Mutating a minibinder against a BolA family regulator

The target was a BolA family transcriptional regulator from a Deltaproteobacteria bacterium.

Target sequence: MITPEEIKETLAKVLPASLIETQDLTGGGDHWQVIIVSPAFEGRGLLEQQRMVNDALKEAMNSERIHALTMKLYTPAQWEKLGS

Starting minibinder: GPLSKKEIRERAKKTLKILKENKVTKKLVKRAYVALAYLFVEGKKLGLSEKTMNAFNELYAVFKKVDNFSDELAKEFVQKANEFAQSLIKDLQ

A model of the two together, with the target as the first chain:
């Protein structure tokens, strides 16, 4: 199991200046959704964005502290369009 | 598509106006931060002063505390948002 604070801290190291939201999908601390709006995603395709997130959380996933991870990944430009 | 200098300046002014004219909630802080972060990314493509780069870093330092939201945080965020946006507008005249 992992805390939302550890997830956010871990992701912020590789995705500086980002909005990072977490949701514990089961309440058990091991099934997570992350929503990330990041300047670091600009100019990168979705596969590369997913790889950046998976690589950052690889230790937590390999140690089974995270069993399932779903992602909603946005550039700031994409996020602004959703808010329009 | 990339934003022009004029578009960046206009969006920065709009964000400051929204912060001035509305109650500054956690949700508004998050929305304003993302809007300003977008303008920071676009502005860097056109060249930003060290002052503007530092002002964004200070804004981000305040934003990192957003999950521990308070009236004091809201005031600090608005102050740093204003400093960043004004510096950005000046750089892109």
């Amino acid at each position: 199991m992992i805390t939302p604070e550890e997830i956010k801290e871990t992701l912020a190291k590789v995705l500086p200046a980002s909005l990072i939201e977490t949701q514990d999908l089961t309440g058990g601390g091991d099934h997570w959704q992350v929503i990330i709006v990041s300047p670091a995603f600009e100019g990168r395709g979705l596969l590369e964005q997913q790889r950046m997130v998976n690589d950052a959380l690889k230790e937590a996933m390999n140690s089974e502290r995270i069993h399932a991870l779903t992602m909603k990944l946005y550039t700031p430009a994409q996020w602004e369009k959703l808010g329009s | 598509g990339p934003l022009s200098k004029k578009e960046i300046r206009e969006r920065a002014k709009k964000t400051l106006k929204i912060l001035k004219e509305n109650k500054v909630t956690k949700k508004l802080v998050k929305r304003a931060y993302v809007a300003l972060a977008y303008l920071f990314v676009e502005g860097k493509k056109l060249g930003l002063s060290e002052k503007t780069m530092n002002a964004f870093n200070e804004l981000y330092a305040v934003f990192k505390k957003v999950d521990n939201f308070s009236d004091e945080l809201a005031k600090e965020f608005v102050q740093k948002a204003n400093e960043f946006a004004q510096s950005l507008i000046k750089d892109l005249q």

All structures and binding effects described here came from computation rather than measurement.

The first variant put Tyr33→Leu/Val41→Met into helix 2 of the starting binder, the initial template. Tyr33 had rested on the target's Ala17 and hydrogen-bonded to its backbone, while Val41 lay against the target's Pro39. The mutations severely compromised predicted affinity, and no reliable complex emerged. Leucine's side chain cannot form that hydrogen bond, and methionine needs more room than valine, so either could have been responsible.

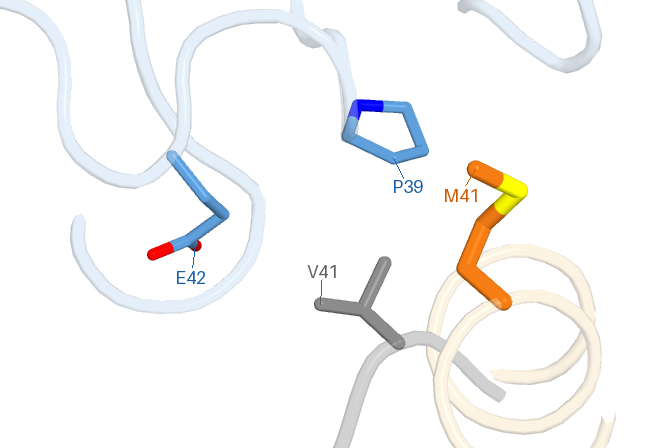
Val41→Met near the target's Pro39 and Glu42, with the old side chain gray, the new one orange and target residues blue. These views use one predicted model apiece and draw its polar contacts as dashes; some don't hold up in repeat predictions, and the text doesn't count them.

Tyr60→Ala removed a ring in binder helix 3 that had also leaned on the target's Ala17. With this mutation, the binder's modelled hold tightened, and the variant became the template. Ala60 made no lasting contact. Elsewhere, binder Arg31 gained a hydrogen bond to the backbone of target Gly83, and binder Asp67 no longer sat near the like charge of target Glu21, although binder Lys30 and Tyr33 lost some packing. The benefit may have come from a shift in how the binder sat.

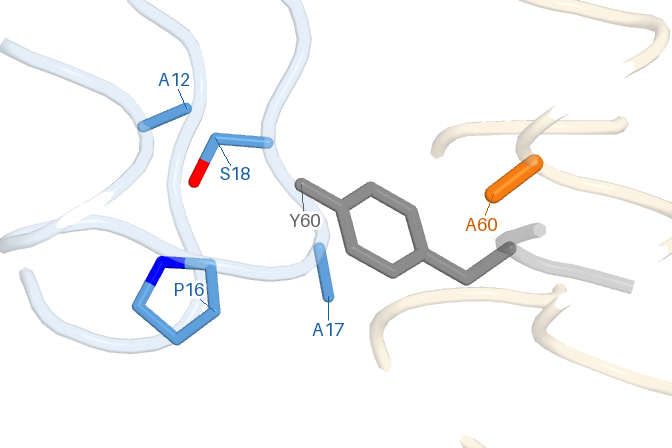
Tyr60→Ala beside the target's Ala12, Pro16, Ala17 and Ser18.

Phe40→Pro/Asp67→Asn changed a helix 2 residue that grazed the target's Ala17 and a loop residue that formed a salt bridge with its Lys8. What the pair produced was much weaker predicted binding, with no dependable placement on the target. Proline tends to break helices and asparagine lacks the charge for a salt bridge, so both were plausible causes.

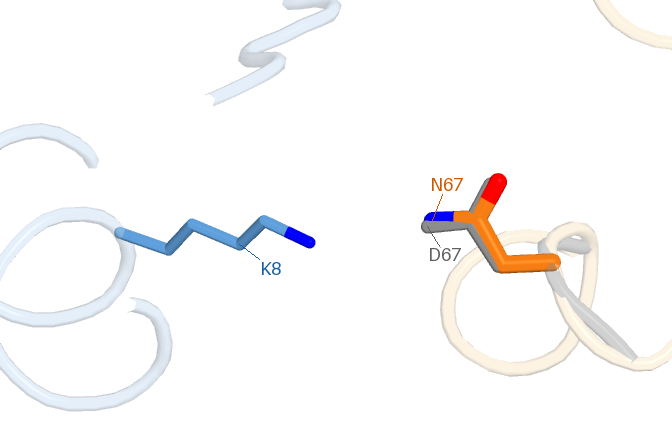
Asp67→Asn near the target's Lys8, overlaid on the template's pose.

Phe56→Met replaced a helix 3 ring that sat against the target's Ala17. For computed binding, the mutation was very harmful, and the binder's position became uncertain. A flexible methionine may have been a poor substitute for the rigid ring, either against the target's loop or between the binder's own helices.

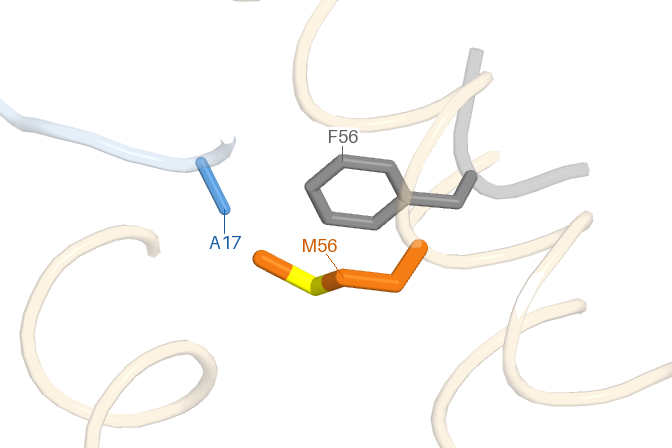
Phe56→Met next to the target's Ala17.

Ala37→Thr/Phe63→Leu altered both helices: Ala37 had touched the target's Ala17, and Phe63 its strand residue Leu19. This variant's predicted binding was far stronger than the template's, and both mutations were carried forward. Thr37 reached the target's Pro39 and Pro76, while Leu63 kept the Leu19 contact. Binder Lys30 again lay on Leu19, and Tyr33 both touched Ala17 and hydrogen-bonded to its backbone. Filling the space by the prolines probably helped, though neither mutation was tested alone.

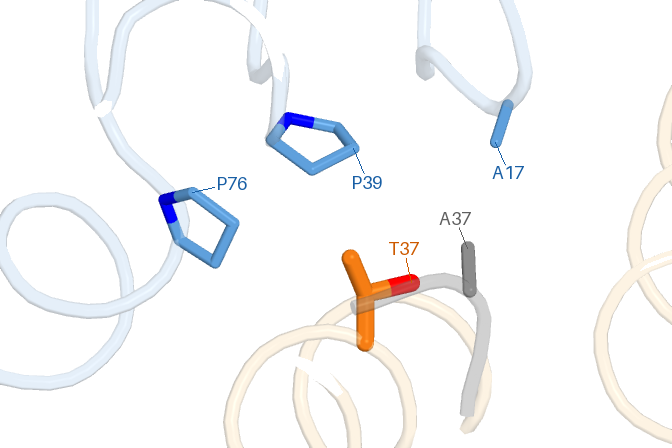
Ala37→Thr among the target's Ala17, Pro39 and Pro76.

In Val34→Leu/Leu63→Met, the outgoing helix 2 valine had nestled among the target's Leu19, Val37, Pro76 and Trp79, and Leu63 had shared Leu19. In the prediction, the pair seemed to hurt binding badly. No trustworthy complex was found. Leucine may have been too large for the valine's niche, but the methionine could also have contributed.

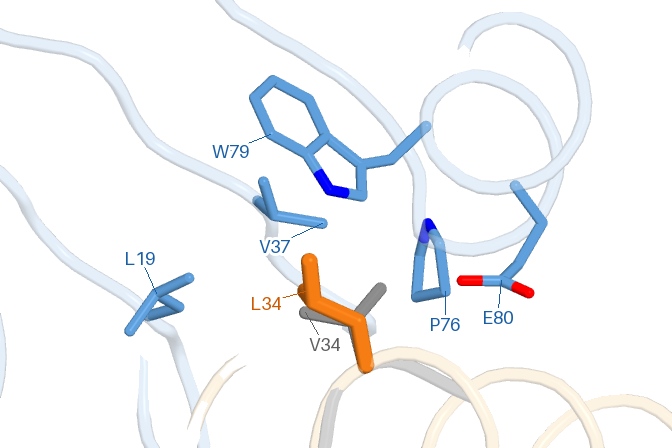
Val34→Leu overlaid on the template's pose, with the target's Leu19, Val37, Pro76 and Trp79.

Tyr33→Phe/Tyr38→Thr exchanged two helix 2 tyrosines, the first bonded to the backbone of target Ala17 and the second lying across target Pro76, Ala77 and Glu80. The mutations compromised predicted affinity. Phe33 still touched Ala17 but had no hydroxyl for the hydrogen bond. Thr38 touched Ala77 and hydrogen-bonded to its backbone and to Glu80, but gave up Pro76. The new polar contacts apparently did not repay what was lost.

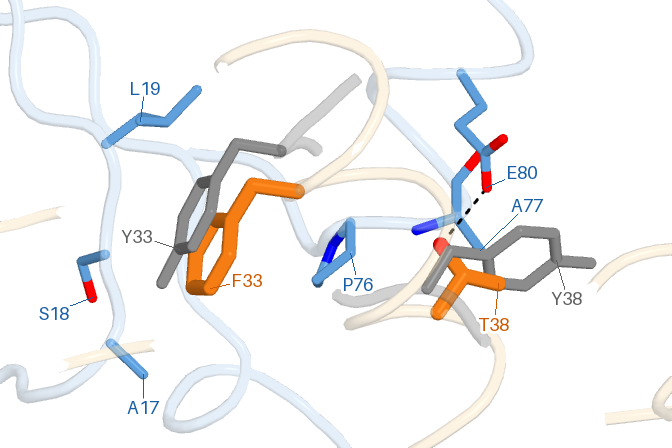
Tyr33→Phe/Tyr38→Thr with the target's Ala17, Pro76, Ala77 and Glu80.

Val41→Ile added a single carbon to a side chain that met the target's Pro39 and Glu42. With it, the binder's modelled hold loosened sharply, leaving no convincing bound arrangement. Since the earlier variant containing Met41 had also fared poorly, space here may have been tight.

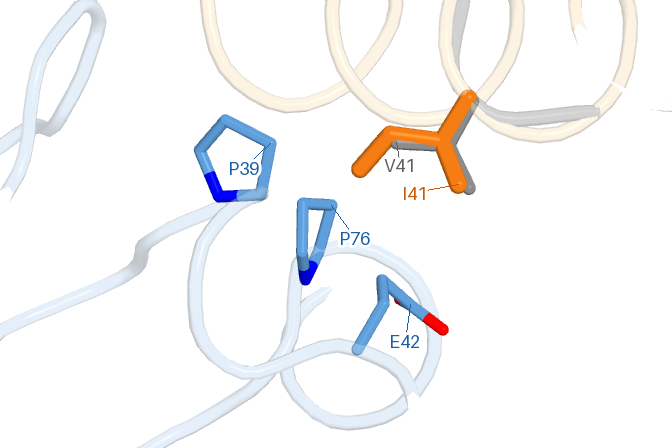
Val41→Ile on the template's pose, near the target's Pro39, Glu42 and Pro76.

Thr37→Leu/Ala60→Tyr replaced the threonine on the target's Pro39 and Pro76 and restored tyrosine at position 60, where alanine by now touched the target's Ala17. The result was tighter predicted binding, and this variant became the template. Leu37 covered the same prolines and Tyr60 met Ala17, while binder Tyr33 and Phe56 lost their packing on Ala17, and Val41 its packing on Pro39. Leucine plausibly suited the nonpolar proline rings better than threonine did. Because removing Tyr60 had helped earlier, its return was either useful in this new setting or outweighed by Leu37.

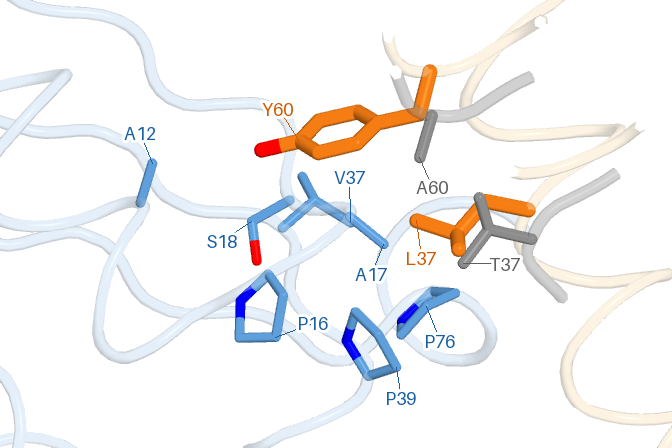
Thr37→Leu/Ala60→Tyr with the target's Pro16, Ala17, Pro39 and Pro76.

Tyr60→Arg placed a positive charge where the restored ring lay on the target's Ala17. This was very harmful to computed binding, and the binder could not be placed reliably. Alanine's methyl group offers nothing to offset a charge, which may have made arginine costly there.

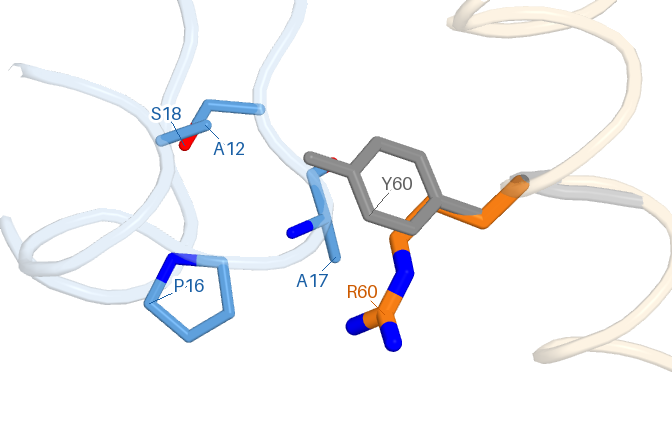
Tyr60→Arg on the template's pose, beside the target's Ala12, Pro16, Ala17 and Ser18.

Leu37→Gly/Asp67→Glu removed the side chain covering the target's Pro39 and Pro76 and lengthened the acid paired with its Lys8. Predicted binding was weaker than the template's. Gly37 only brushed the target's Ala17 and Pro39, and Glu67 lost the salt bridge and sat near the negative target Glu21. Binder Tyr33 traded its hydrogen bond for packing, and Tyr38 slipped off target Ala77 and Glu80. Both lost nonpolar contact and charge repulsion could have mattered.

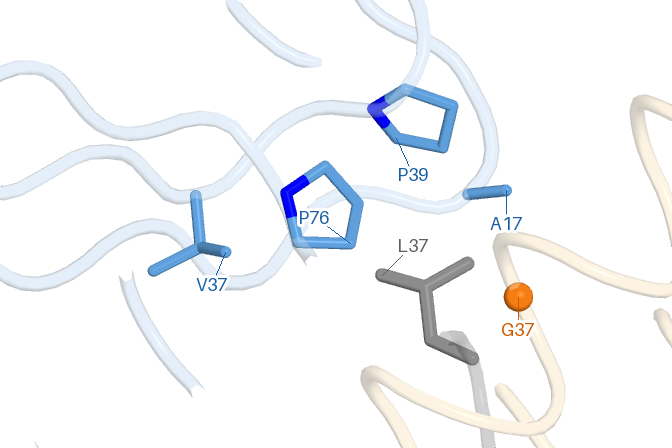
Leu37→Gly facing the target's Ala17, Val37, Pro39 and Pro76.

Tyr60→Met swapped the ring on the target's Ala17 for a flexible nonpolar chain. It seemed to hurt modelled binding greatly. Met60 still touched Ala17, and new contacts appeared, including a hydrogen bond from the backbone of binder Ala35 to target Glu80, although binder Leu63 left target Leu19. These changes did not readily explain so large a drop.

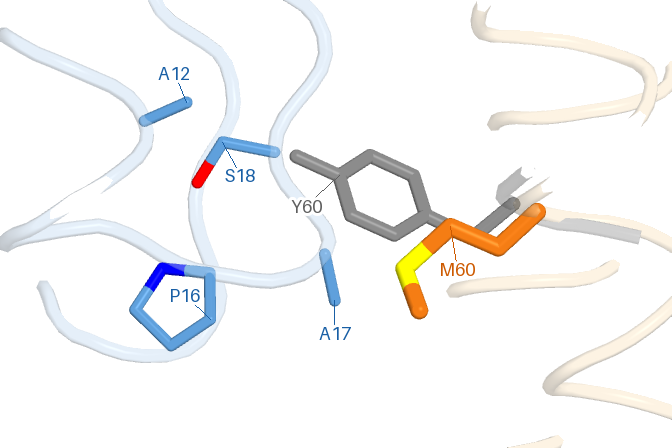
Tyr60→Met near the target's Ala12, Pro16, Ala17 and Ser18.

Lys30→Arg changed a helix 2 lysine that lay along the target's strand residues Leu19 and Glu21 and formed a salt bridge with the latter. The mutation compromised predicted affinity. Arg30 kept those interactions but also came close to the target's Lys8, so repulsion between positive charges was a likely cost.

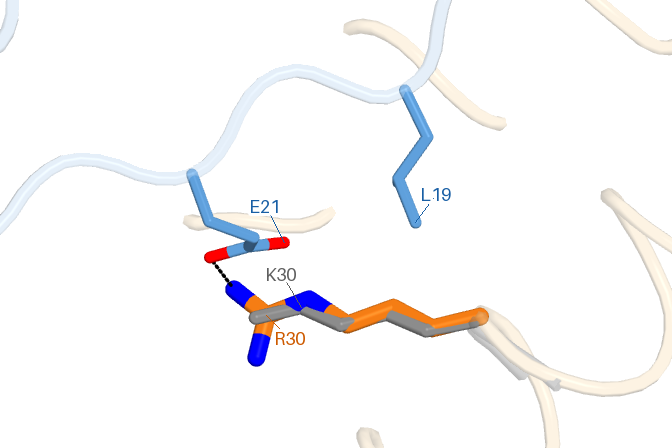
Lys30→Arg against the target's Leu19 and Glu21.

Lys30→His/Val34→Phe put rings in place of that salt-bridging lysine and of the valine seated among the target's Leu19, Val37 and Trp79. With these mutations, the computed hold loosened drastically, and no credible complex remained. Histidine is shorter than lysine and mostly neutral, so it may have failed to pair with Glu21, while phenylalanine may have overfilled the niche.

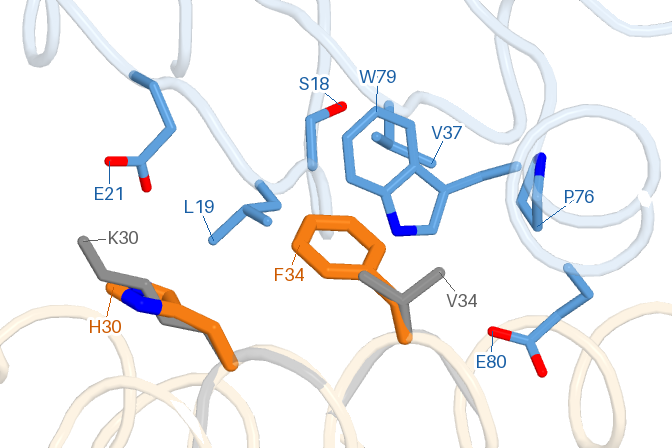
Lys30→His/Val34→Phe on the template's pose, with the target's Leu19, Glu21, Val37 and Trp79.

Lys30→Glu/Leu46→Phe reversed the charge facing the target's Glu21 and enlarged a helix 2 residue that had no regular target contact. What this produced was far weaker predicted binding, without a well-defined bound position. Setting one acid against another was the simplest explanation, though Phe46 might have disturbed the binder's own fold.

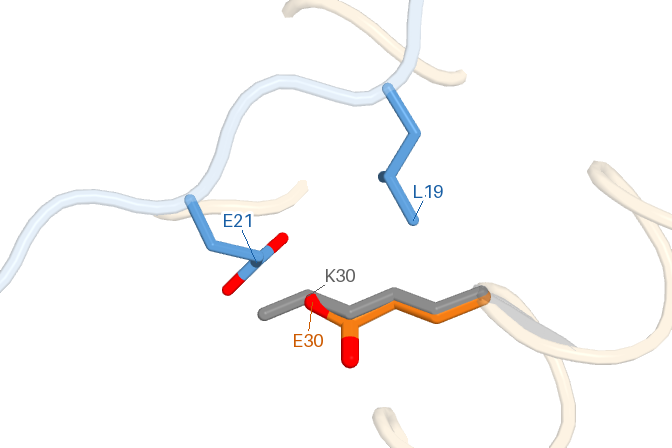
Lys30→Glu overlaid on the template's pose, by the target's Leu19 and Glu21.

Tyr60→Glu substituted an acid for the ring on the target's Ala17. For predicted binding it was highly damaging, and the complex was too uncertain to interpret. Together with the arginine result, this suggested that neither charge suited the spot, though methionine had shown that being nonpolar was not enough.

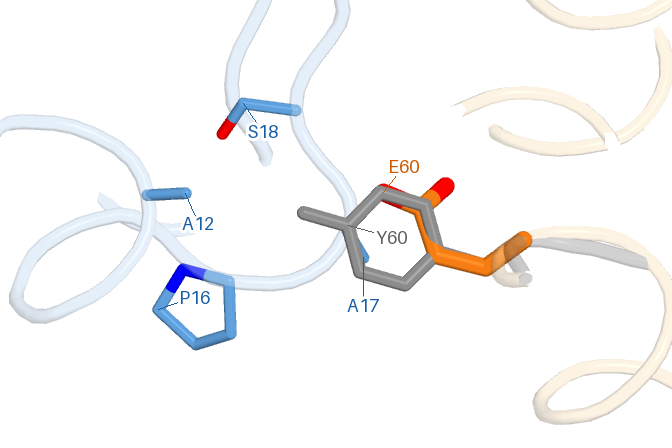
Tyr60→Glu on the template's pose, near the target's Ala12, Pro16, Ala17 and Ser18.

Arg31→Leu/Val34→Ala changed a helix 2 arginine that by now only skimmed the target's Glu80 and Gly83, and shortened the valine on its Leu19, Val37 and Trp79. Modelled binding was much weaker than the template's. Leu31 made no persistent contact, Ala34 scarcely reached Leu19 and Trp79, and binder Leu63 lost Leu19. An underfilled niche was the likelier cause, though the arginine's loss could not be excluded.

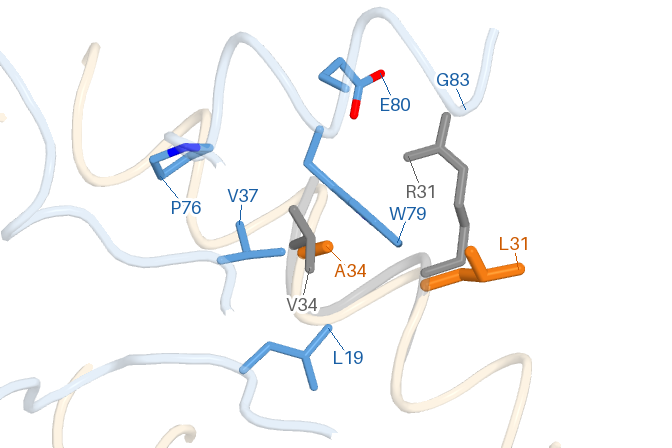
Arg31→Leu/Val34→Ala with the target's Leu19, Val37, Trp79, Glu80 and Gly83.

Arg31→Val/Leu37→Phe replaced the same lightly engaged arginine, along with the leucine on the target's Pro39 and Pro76. The pair seemed to hurt predicted binding severely, and no reliable arrangement emerged. Phenylalanine may have exceeded the room beside the prolines, but both variants lacking Arg31 had done poorly, so it may have mattered more than its contacts implied.

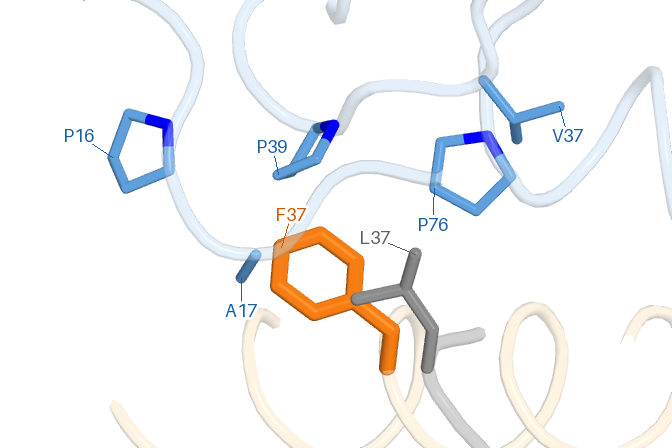
Leu37→Phe among the target's Ala17, Val37, Pro39 and Pro76.

The best design overall was the template established by Thr37→Leu/Ala60→Tyr. It differed from the start only by Ala37→Leu/Phe63→Leu, yet was predicted to bind far better, with a confidently modelled interface.

Final sequence: GPLSKKEIRERAKKTLKILKENKVTKKLVKRAYVALLYLFVEGKKLGLSEKTMNAFNELYAVLKKVDNFSDELAKEFVQKANEFAQSLIKDLQ

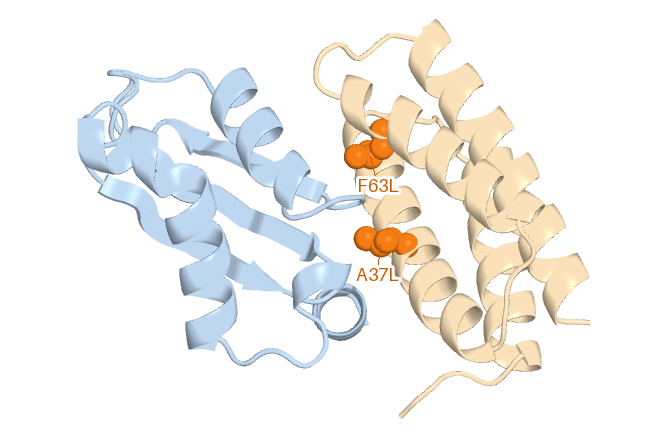
The final complex, with the target pale blue, the binder pale orange and side chains that differ from the start as orange spheres.

For this target, the predictions favored closely sized nonpolar side chains at the center of the interface. On the binder, that meant valine at 34 against target Leu19, Val37 and Trp79, leucine at 37 over target Pro39 and Pro76, and leucine at 63 on Leu19. Around them, they favored binder Tyr33 bonding to the backbone of target Ala17, Tyr38 across target Pro76, Ala77 and Glu80, and salt bridges from binder Lys30 to target Glu21 and from binder Asp67 to target Lys8. Position 60 appeared to depend on context: alanine beat tyrosine at first, but in the final design tyrosine far outperformed arginine, glutamate and methionine.

Single mutations also argued against arginine at binder position 30, isoleucine at 41 and methionine at 56, however conservative they looked. Paired mutations argued, less directly, against resizing Val34, putting glycine or phenylalanine at 37, introducing proline into helix 2, or giving up Arg31, the Tyr33 hydroxyl or either salt bridge.